# A nanobody against a pyridine nucleotide-disulphide oxidoreductase dimerisation domain

A proline in a loop near the target's C-terminus was the landmark of this site, with four side chains of the starting nanobody gathered around its ring. The target was a pyridine nucleotide-disulphide oxidoreductase dimerisation domain-containing protein from a Gemmatimonadota bacterium, possibly just one domain of it. All structures and binding outcomes here were computed, not measured.

Target sequence: MSDRFPVYGLFIDPALGRVGMTEKEAVAKGLNVLTATRRMSQIGRAKEMGETLGFAKLLVDADADTDLILGAAILGPGGDEIVNMLAAFMYSGLPCRRYPKSVLVHPTISELMPWILDSLKPVESSVG

Starting nanobody: EVQLVESGGGLVQAGGSLRLSCVASGITISRKAMAWYRQPPGNERDWVATIGRHRTGYADSVKGRFTVSRDNAKNTLYLQMNSLEPEDTATYYCWDHRNRIWGQGTLVTVSS

Numbering runs sequentially along each chain, not by an antibody scheme. The proline, target Pro122, touched binder Ala35, Tyr37, Trp95 and His97. Of the nanobody's three binding loops, CDR1 and CDR2 met target Leu34 and Asp65, while CDR3 lay beside target Asn32 and Val33.

## CDR2 beside the target's acidic loop

Trial 1 made His54Gly in CDR2: a far worse predicted binder than the start. The histidine had rested against target Asp67 and Arg97, and with glycine the nanobody could not be placed reliably. Glycine removes the ring and loosens the backbone, and either effect could have mattered. His54 stayed.

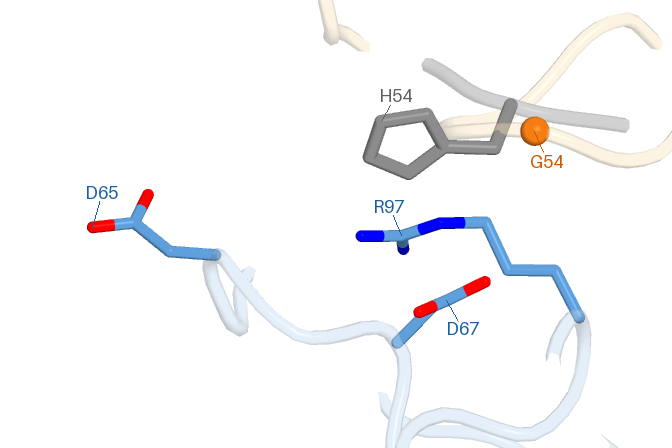
His54Gly near target Asp65, Asp67 and Arg97, with the old side chain gray, the new one orange and target residues blue, as in all close-ups. The close-ups each come from a single predicted structure, whose polar contacts are dashed; the text goes by what most predictions agree on, which may be fewer bonds.

## CDR3 at the target's Val33 strand, and accompanying mutations

Bearing Lys32Arg and His97Asn in trial 2, the nanobody was predicted to bind more strongly, and both mutations were carried forward. Position 32, in CDR1, made no consistent target contact with either side chain. In CDR3, Asn97 preserved the histidine's hydrogen bond to the target Val33 backbone and its contact with Pro122, and added a hydrogen bond to target Asn32. A compact amide can both donate and accept hydrogen bonds, which plausibly suited this spot. The gain came although binder Arg31 lost its salt bridge to target Asp65, and binder Trp102 its hydrogen bond to the target Gly128 backbone.

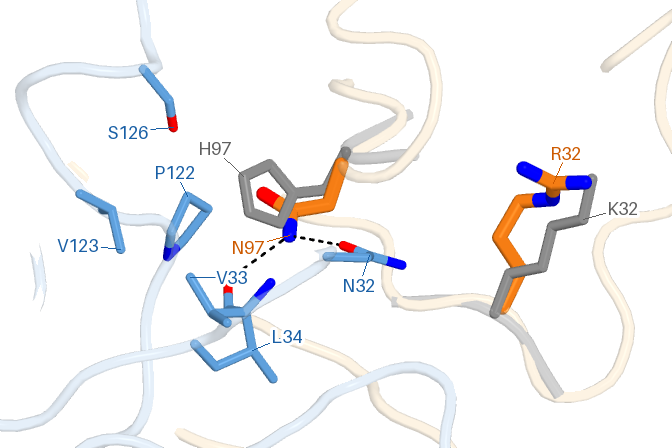
His97Asn and Lys32Arg, with target Asn32, Val33, Leu34 and Pro122.

Trial 3 assessed the reversion Asn97His, and the computed verdict was strongly detrimental. The asparagine's hydrogen bonds to target Asn32 and Val33 gave way to an uncertain binding arrangement. Since binder Arg32 remained, this isolated Asn97 as important to the best design so far. The contacts did not explain why histidine had allowed a defined complex at the start.

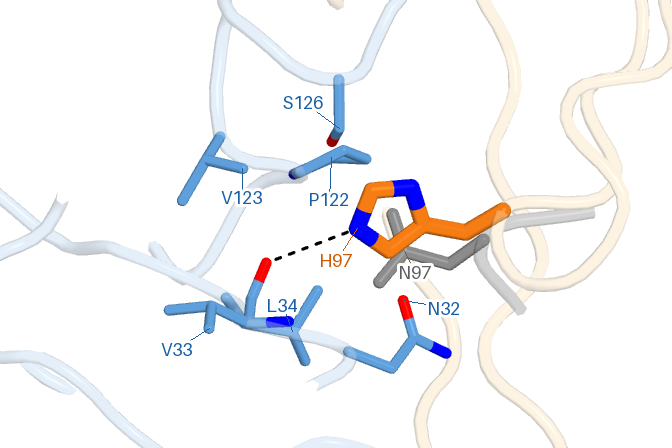
Asn97His beside target Asn32, Val33 and Pro122.

Following Gly57Ser and Asn97Met in trial 4, predicted binding was greatly reduced. In CDR2, Gly57 had only grazed the target, whereas serine hydrogen-bonded to the target's Asp118 and Leu120 backbones and leaned on Ser119 and Leu120. Methionine spread over target Asn32, Val33, Leu34, Ala62 and Pro122 but made neither of the asparagine's hydrogen bonds. Binder Ala33 also left target Leu34, and binder Arg53 lost a hydrogen bond to the target Asp63 backbone. Broader contact apparently did not compensate, though neither mutation could be blamed alone.

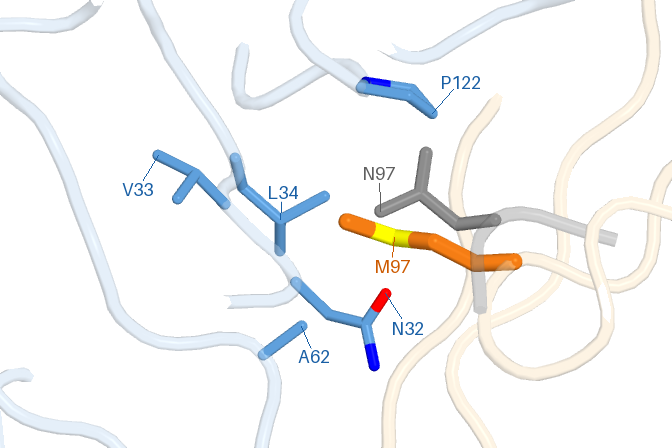
Asn97Met among target Asn32, Val33, Leu34, Ala62 and Pro122.

According to the structural model, Asn97Trp with Arg98Tyr, in trial 5, sharply decreased binding. Asn97 had hydrogen-bonded to target Asn32 and Val33, and its CDR3 neighbour Arg98 had formed a salt bridge with target Asp63. With two aromatic rings replacing an amide and a positive charge, no dependable complex emerged.

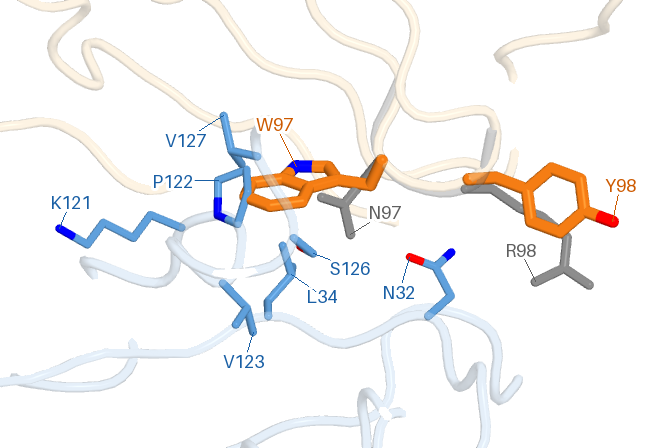
Asn97Trp and Arg98Tyr laid onto the earlier design's pose, near target Asn32, Leu34 and Pro122.

In trial 6, with Asn97Trp alone, modelled binding deteriorated severely against the best design so far. The nanobody again lacked a settled position, so tryptophan was damaging even with binder Arg98 intact. Its large ring probably could not reproduce the amide's hydrogen bonds to target Asn32 and Val33.

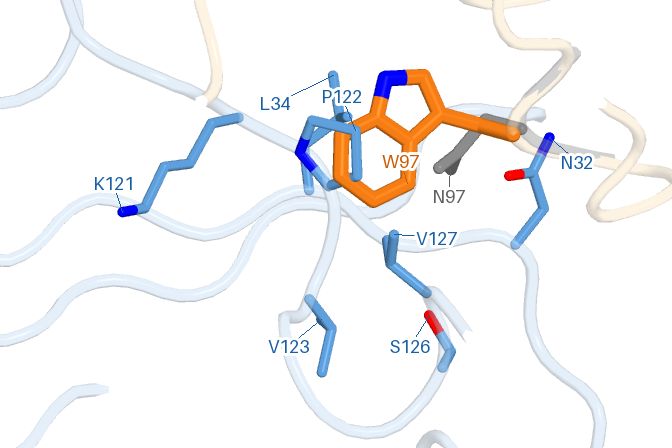
Asn97Trp laid onto the earlier design's pose, near target Asn32, Leu34 and Pro122.

Trial 7 paired Gly57Thr with Asn97Gly: a much poorer predicted binder. Threonine put a branched side chain where glycine had skimmed target Asp118, Ser119 and Leu120, while position 97 lost its hydrogen-bonding amide. No reliable arrangement was found, and the two effects could not be separated. Still, every variant that gave up Asn97, for a larger residue or a smaller one, fared badly, suggesting that its chemistry mattered beyond its size.

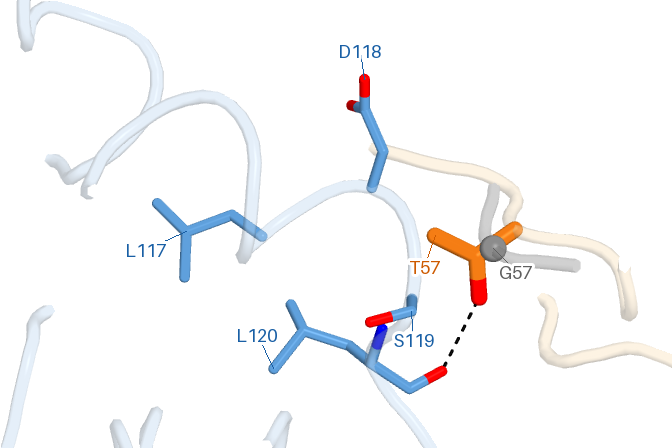
Gly57Thr beside target Leu117, Asp118, Ser119 and Leu120.

## Along the target's C-terminal stretch

Carrying Arg100Ile in trial 8, the nanobody was expected to bind less strongly. This CDR3 arginine had lain against target Ser126, which isoleucine hardly reached. A short, branched hydrocarbon was probably a poor partner for that polar surface.

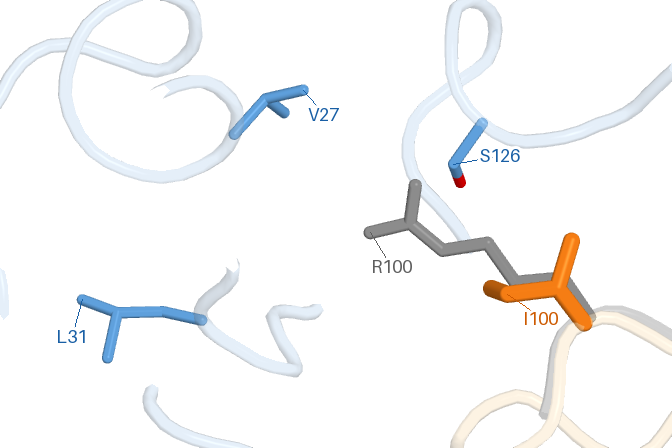
Arg100Ile near target Val27, Leu31 and Ser126.

Trial 9 assessed Tyr58Leu in CDR2, and the computed verdict was inconsequential. Tyrosine had only brushed target Asp118 and Ser119, while leucine made a backbone-to-backbone hydrogen bond with Asp118, as tyrosine had in the starting design. Such a bond needs no particular side chain, which may explain the tolerance. Tyr58 was retained.

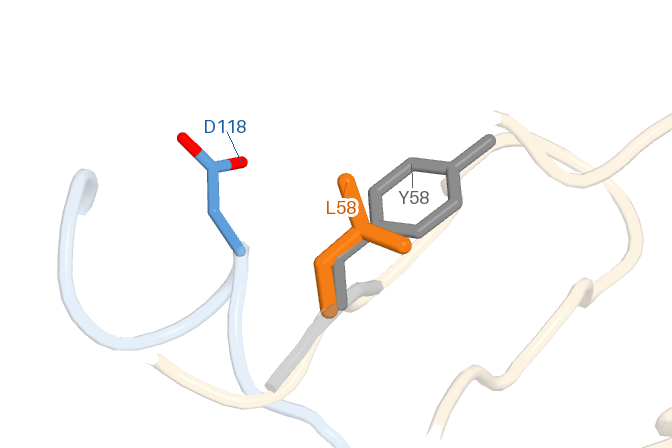
Tyr58Leu beside target Asp118.

## Between the target's acidic loop and Pro122

Following His54Leu in trial 10, predicted binding fell steeply. The histidine had hydrogen-bonded to the target Asp65 backbone and rested on Asp67, and the leucine variant could not be positioned with confidence. Leucine offers bulk but no polar side-chain atoms. Together with the glycine result, this suggested that the acidic loop favored histidine's polar ring.

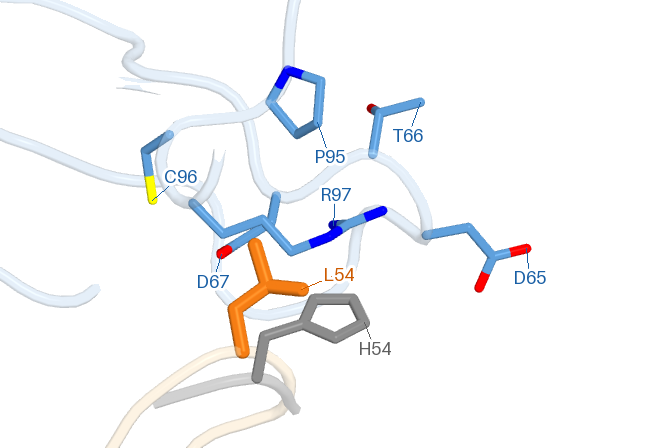
His54Leu laid onto the earlier design's pose, near target Asp65, Asp67 and Arg97.

In the structural model, trial 11's Thr50Tyr greatly decreased binding. This CDR2 threonine had done two jobs, touching target Leu34 and hydrogen-bonding to the target Leu120 backbone. Tyrosine yielded no trustworthy complex. It also has a hydroxyl, but holds it at the far end of a rigid ring, probably too far out to make the same bond.

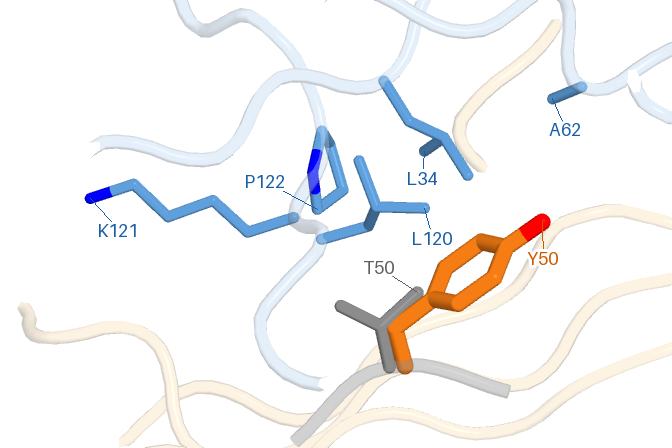
Thr50Tyr among target Leu34, Ala62, Leu120 and Pro122.

With Trp95Asp in trial 12, computed binding dropped far below that of the best design so far. The CDR3 tryptophan had covered target Pro122 and Val127, and with aspartate the nanobody's placement became uncertain. A small charged group is costly to strip of water and was presumably no substitute for a broad ring against these nonpolar residues.

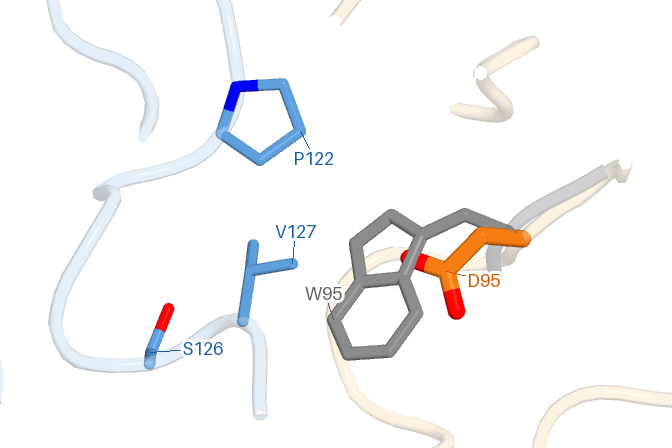
Trp95Asp laid onto the earlier design's pose, with target Pro122, Ser126 and Val127.

## Around target Leu34

Trial 13 made Ala33Pro in CDR1: a worse predicted binder. Alanine had touched target Leu34, and proline extended that contact to Asn32 and Ala62, while binder Lys63 gained a hydrogen bond to target Ser119. These contacts did not explain the decline. Proline's restricted backbone and missing amide hydrogen may have strained the nanobody itself.

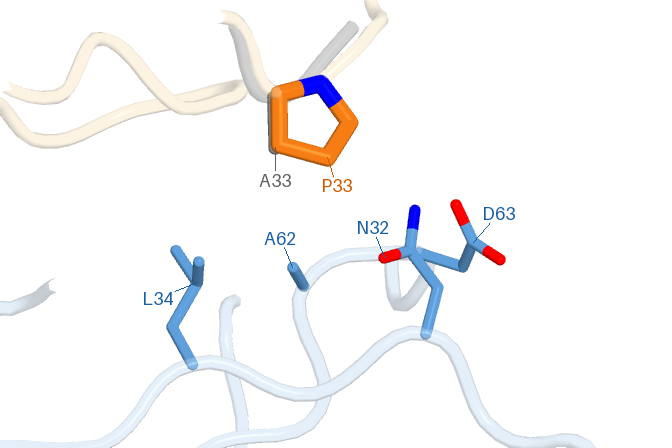
Ala33Pro near target Asn32, Leu34, Ala62 and Asp63.

Bearing Gly52Thr in trial 14, the nanobody was predicted to bind more strongly, and this became the best design so far. The CDR2 glycine had made no lasting target contact, and threonine only just reached target Leu34. Elsewhere, binder Arg31 regained its salt bridge with target Asp65, but binder Ala33 lost contact with target Leu34, and binder Arg53 and His54 lost hydrogen bonds to the target's Asp63 and Asp65 backbones, respectively. This mixed exchange gave no clear cause. Threonine, being less flexible than glycine, may have steadied the loop.

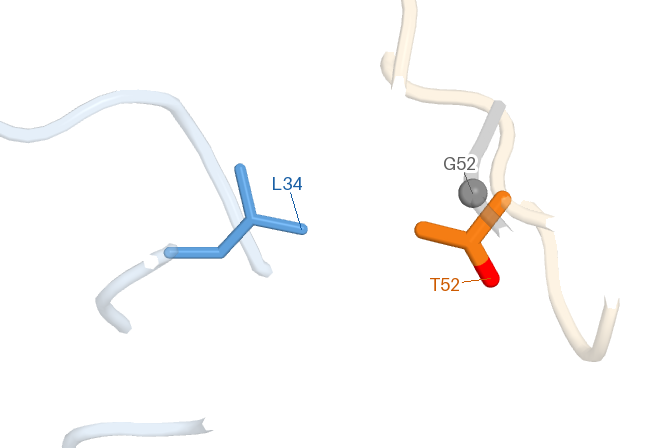
Gly52Thr beside target Leu34.

## Target Ser126 and Pro122

Trial 15 assessed Arg100Tyr, and the computed verdict was detrimental. In the best design so far, Arg100 lay against target Ser126 and hydrogen-bonded both to it and to the target Leu31 backbone. Tyrosine kept the contact with Ser126 but neither bond, perhaps because its stiff ring adapted poorly to this polar edge.

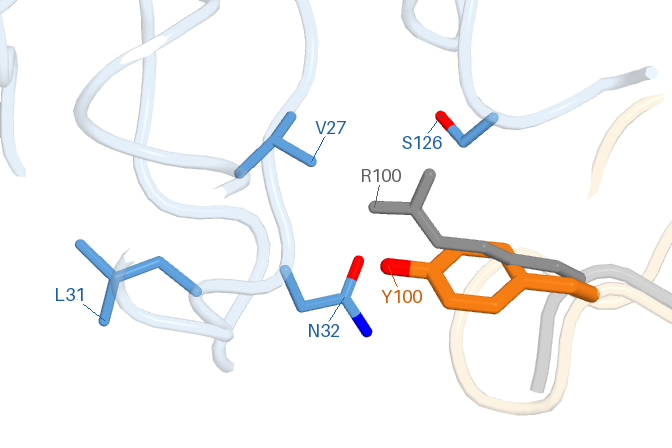
Arg100Tyr near target Val27, Leu31, Asn32 and Ser126.

Following Arg100Gln in trial 16, predicted binding was essentially unaltered. Glutamine scarcely touched target Ser126 and also lacked the arginine's hydrogen bonds, so losing those bonds could not alone explain the tyrosine result. A flexible, polar side chain seemed to be enough. Arg100 stayed.

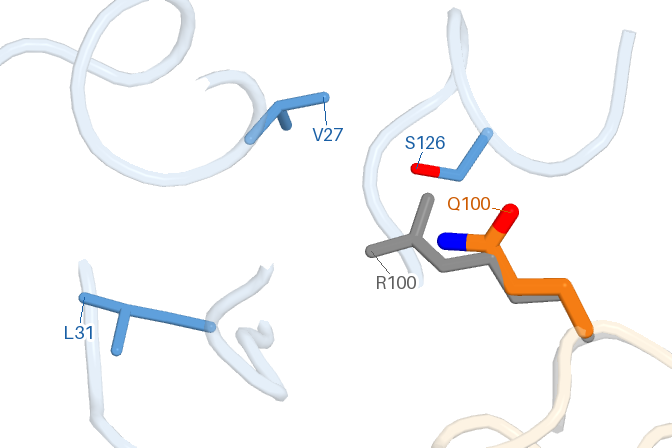
Arg100Gln near target Val27, Leu31 and Ser126.

According to the structural model, Ala35Pro, in trial 17, decreased binding by a large margin. Both residues at this CDR1 position touched target Pro122, but their neighbours' contacts changed. Binder Trp95 came off target Pro122 and binder Thr50 off target Leu34, although binder Ala33 regained that leucine. Proline fits poorly in a beta strand and may have distorted the surface supporting those side chains.

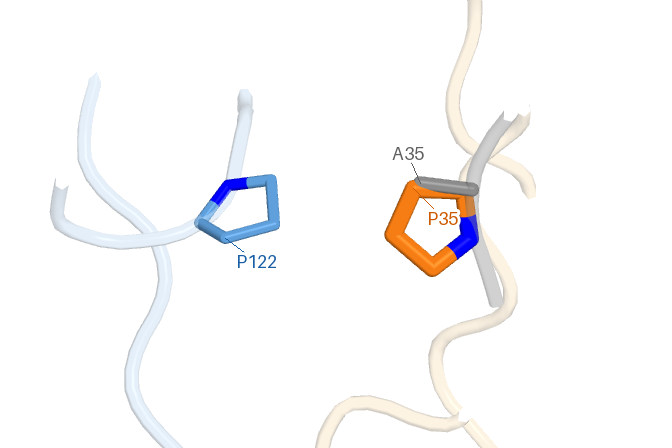
Ala35Pro beside target Pro122.

With Arg100Lys in trial 18, modelled binding held about level with the best design so far. Lysine lay against target Ser126 without the arginine's hydrogen bonds, and binder Arg98 gained contact with target Asn32. The mutation was not kept, but it fitted the pattern at position 100: flexible polar residues were tolerated, charged or not, while isoleucine and tyrosine did worse.

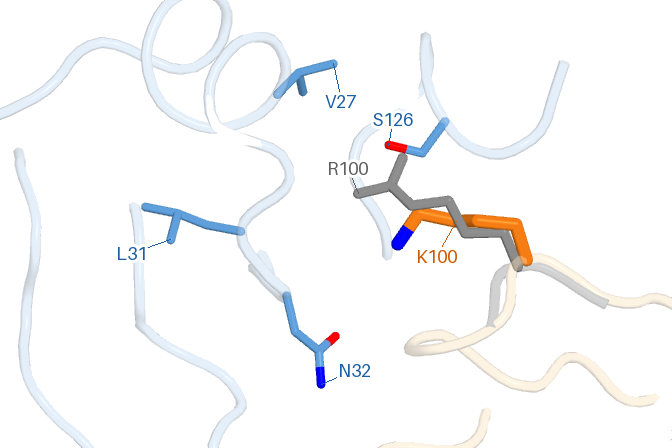
Arg100Lys near target Val27, Leu31, Asn32 and Ser126.

## CDR2 at target Ala64 and Asp65

Trial 19 made Arg53Lys: no appreciable change in predicted binding. Lysine preserved the arginine's contact with target Ala64 but lost its salt bridge to target Asp65. That bridge may have contributed little, or a positive charge near the acidic loop may have sufficed. Arg53 was retained.

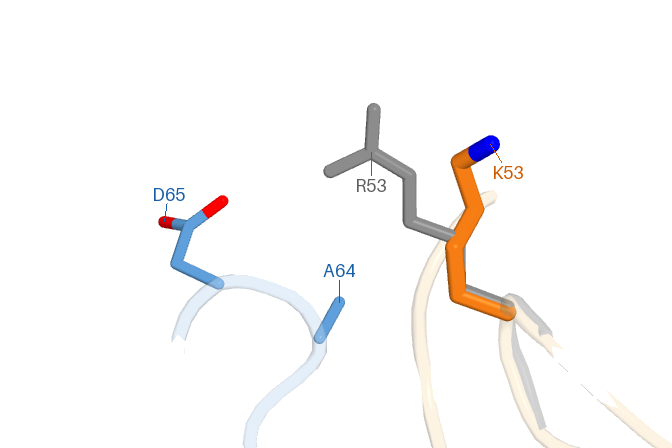
Arg53Lys beside target Ala64 and Asp65.

## The interface as a whole

The best design overall came from trial 14 and carried Lys32Arg, Gly52Thr and His97Asn. It was predicted to bind far better than the start, with a confidently modelled interface.

Final nanobody: EVQLVESGGGLVQAGGSLRLSCVASGITISRRAMAWYRQPPGNERDWVATITRHRTGYADSVKGRFTVSRDNAKNTLYLQMNSLEPEDTATYYCWDNRNRIWGQGTLVTVSS

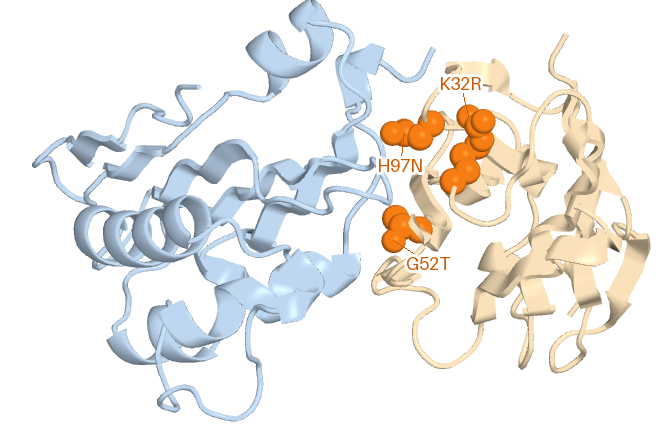
The whole final complex, with the target pale blue, the binder pale orange and the side chains that differ from the start as orange spheres.

The predictions favored a nonpolar center bordered by well-placed polar groups. Binder Ala35, Tyr37, Trp95 and Trp102 covered the target's Pro122 and Val127 patch, with binder Trp47 against target Ser119 and Lys121, although of these only positions 35 and 95 were tested. Around them, the clearest preference was for asparagine at binder position 97, hydrogen-bonding to target Asn32 and the Val33 backbone. The predictions also favored the small, hydroxyl-bearing Thr50 at target Leu34 and Leu120, the polar ring of His54 at target Asp67 and Arg97, and threonine over glycine at binder position 52.

At the rim, binder Arg31, Arg53 and Arg55 paired with the target's acidic loop at Asp65 and Asp67, and binder Asp60 with target Arg38. Some outer binder positions had latitude: 53 accepted lysine, 58 leucine, and 100 glutamine or lysine. The predictions argued against proline at 33 or 35, aspartate at 95, tyrosine at 50, glycine or leucine at 54, isoleucine or tyrosine at 100, and giving up Asn97, even for a side chain that touched more of the target.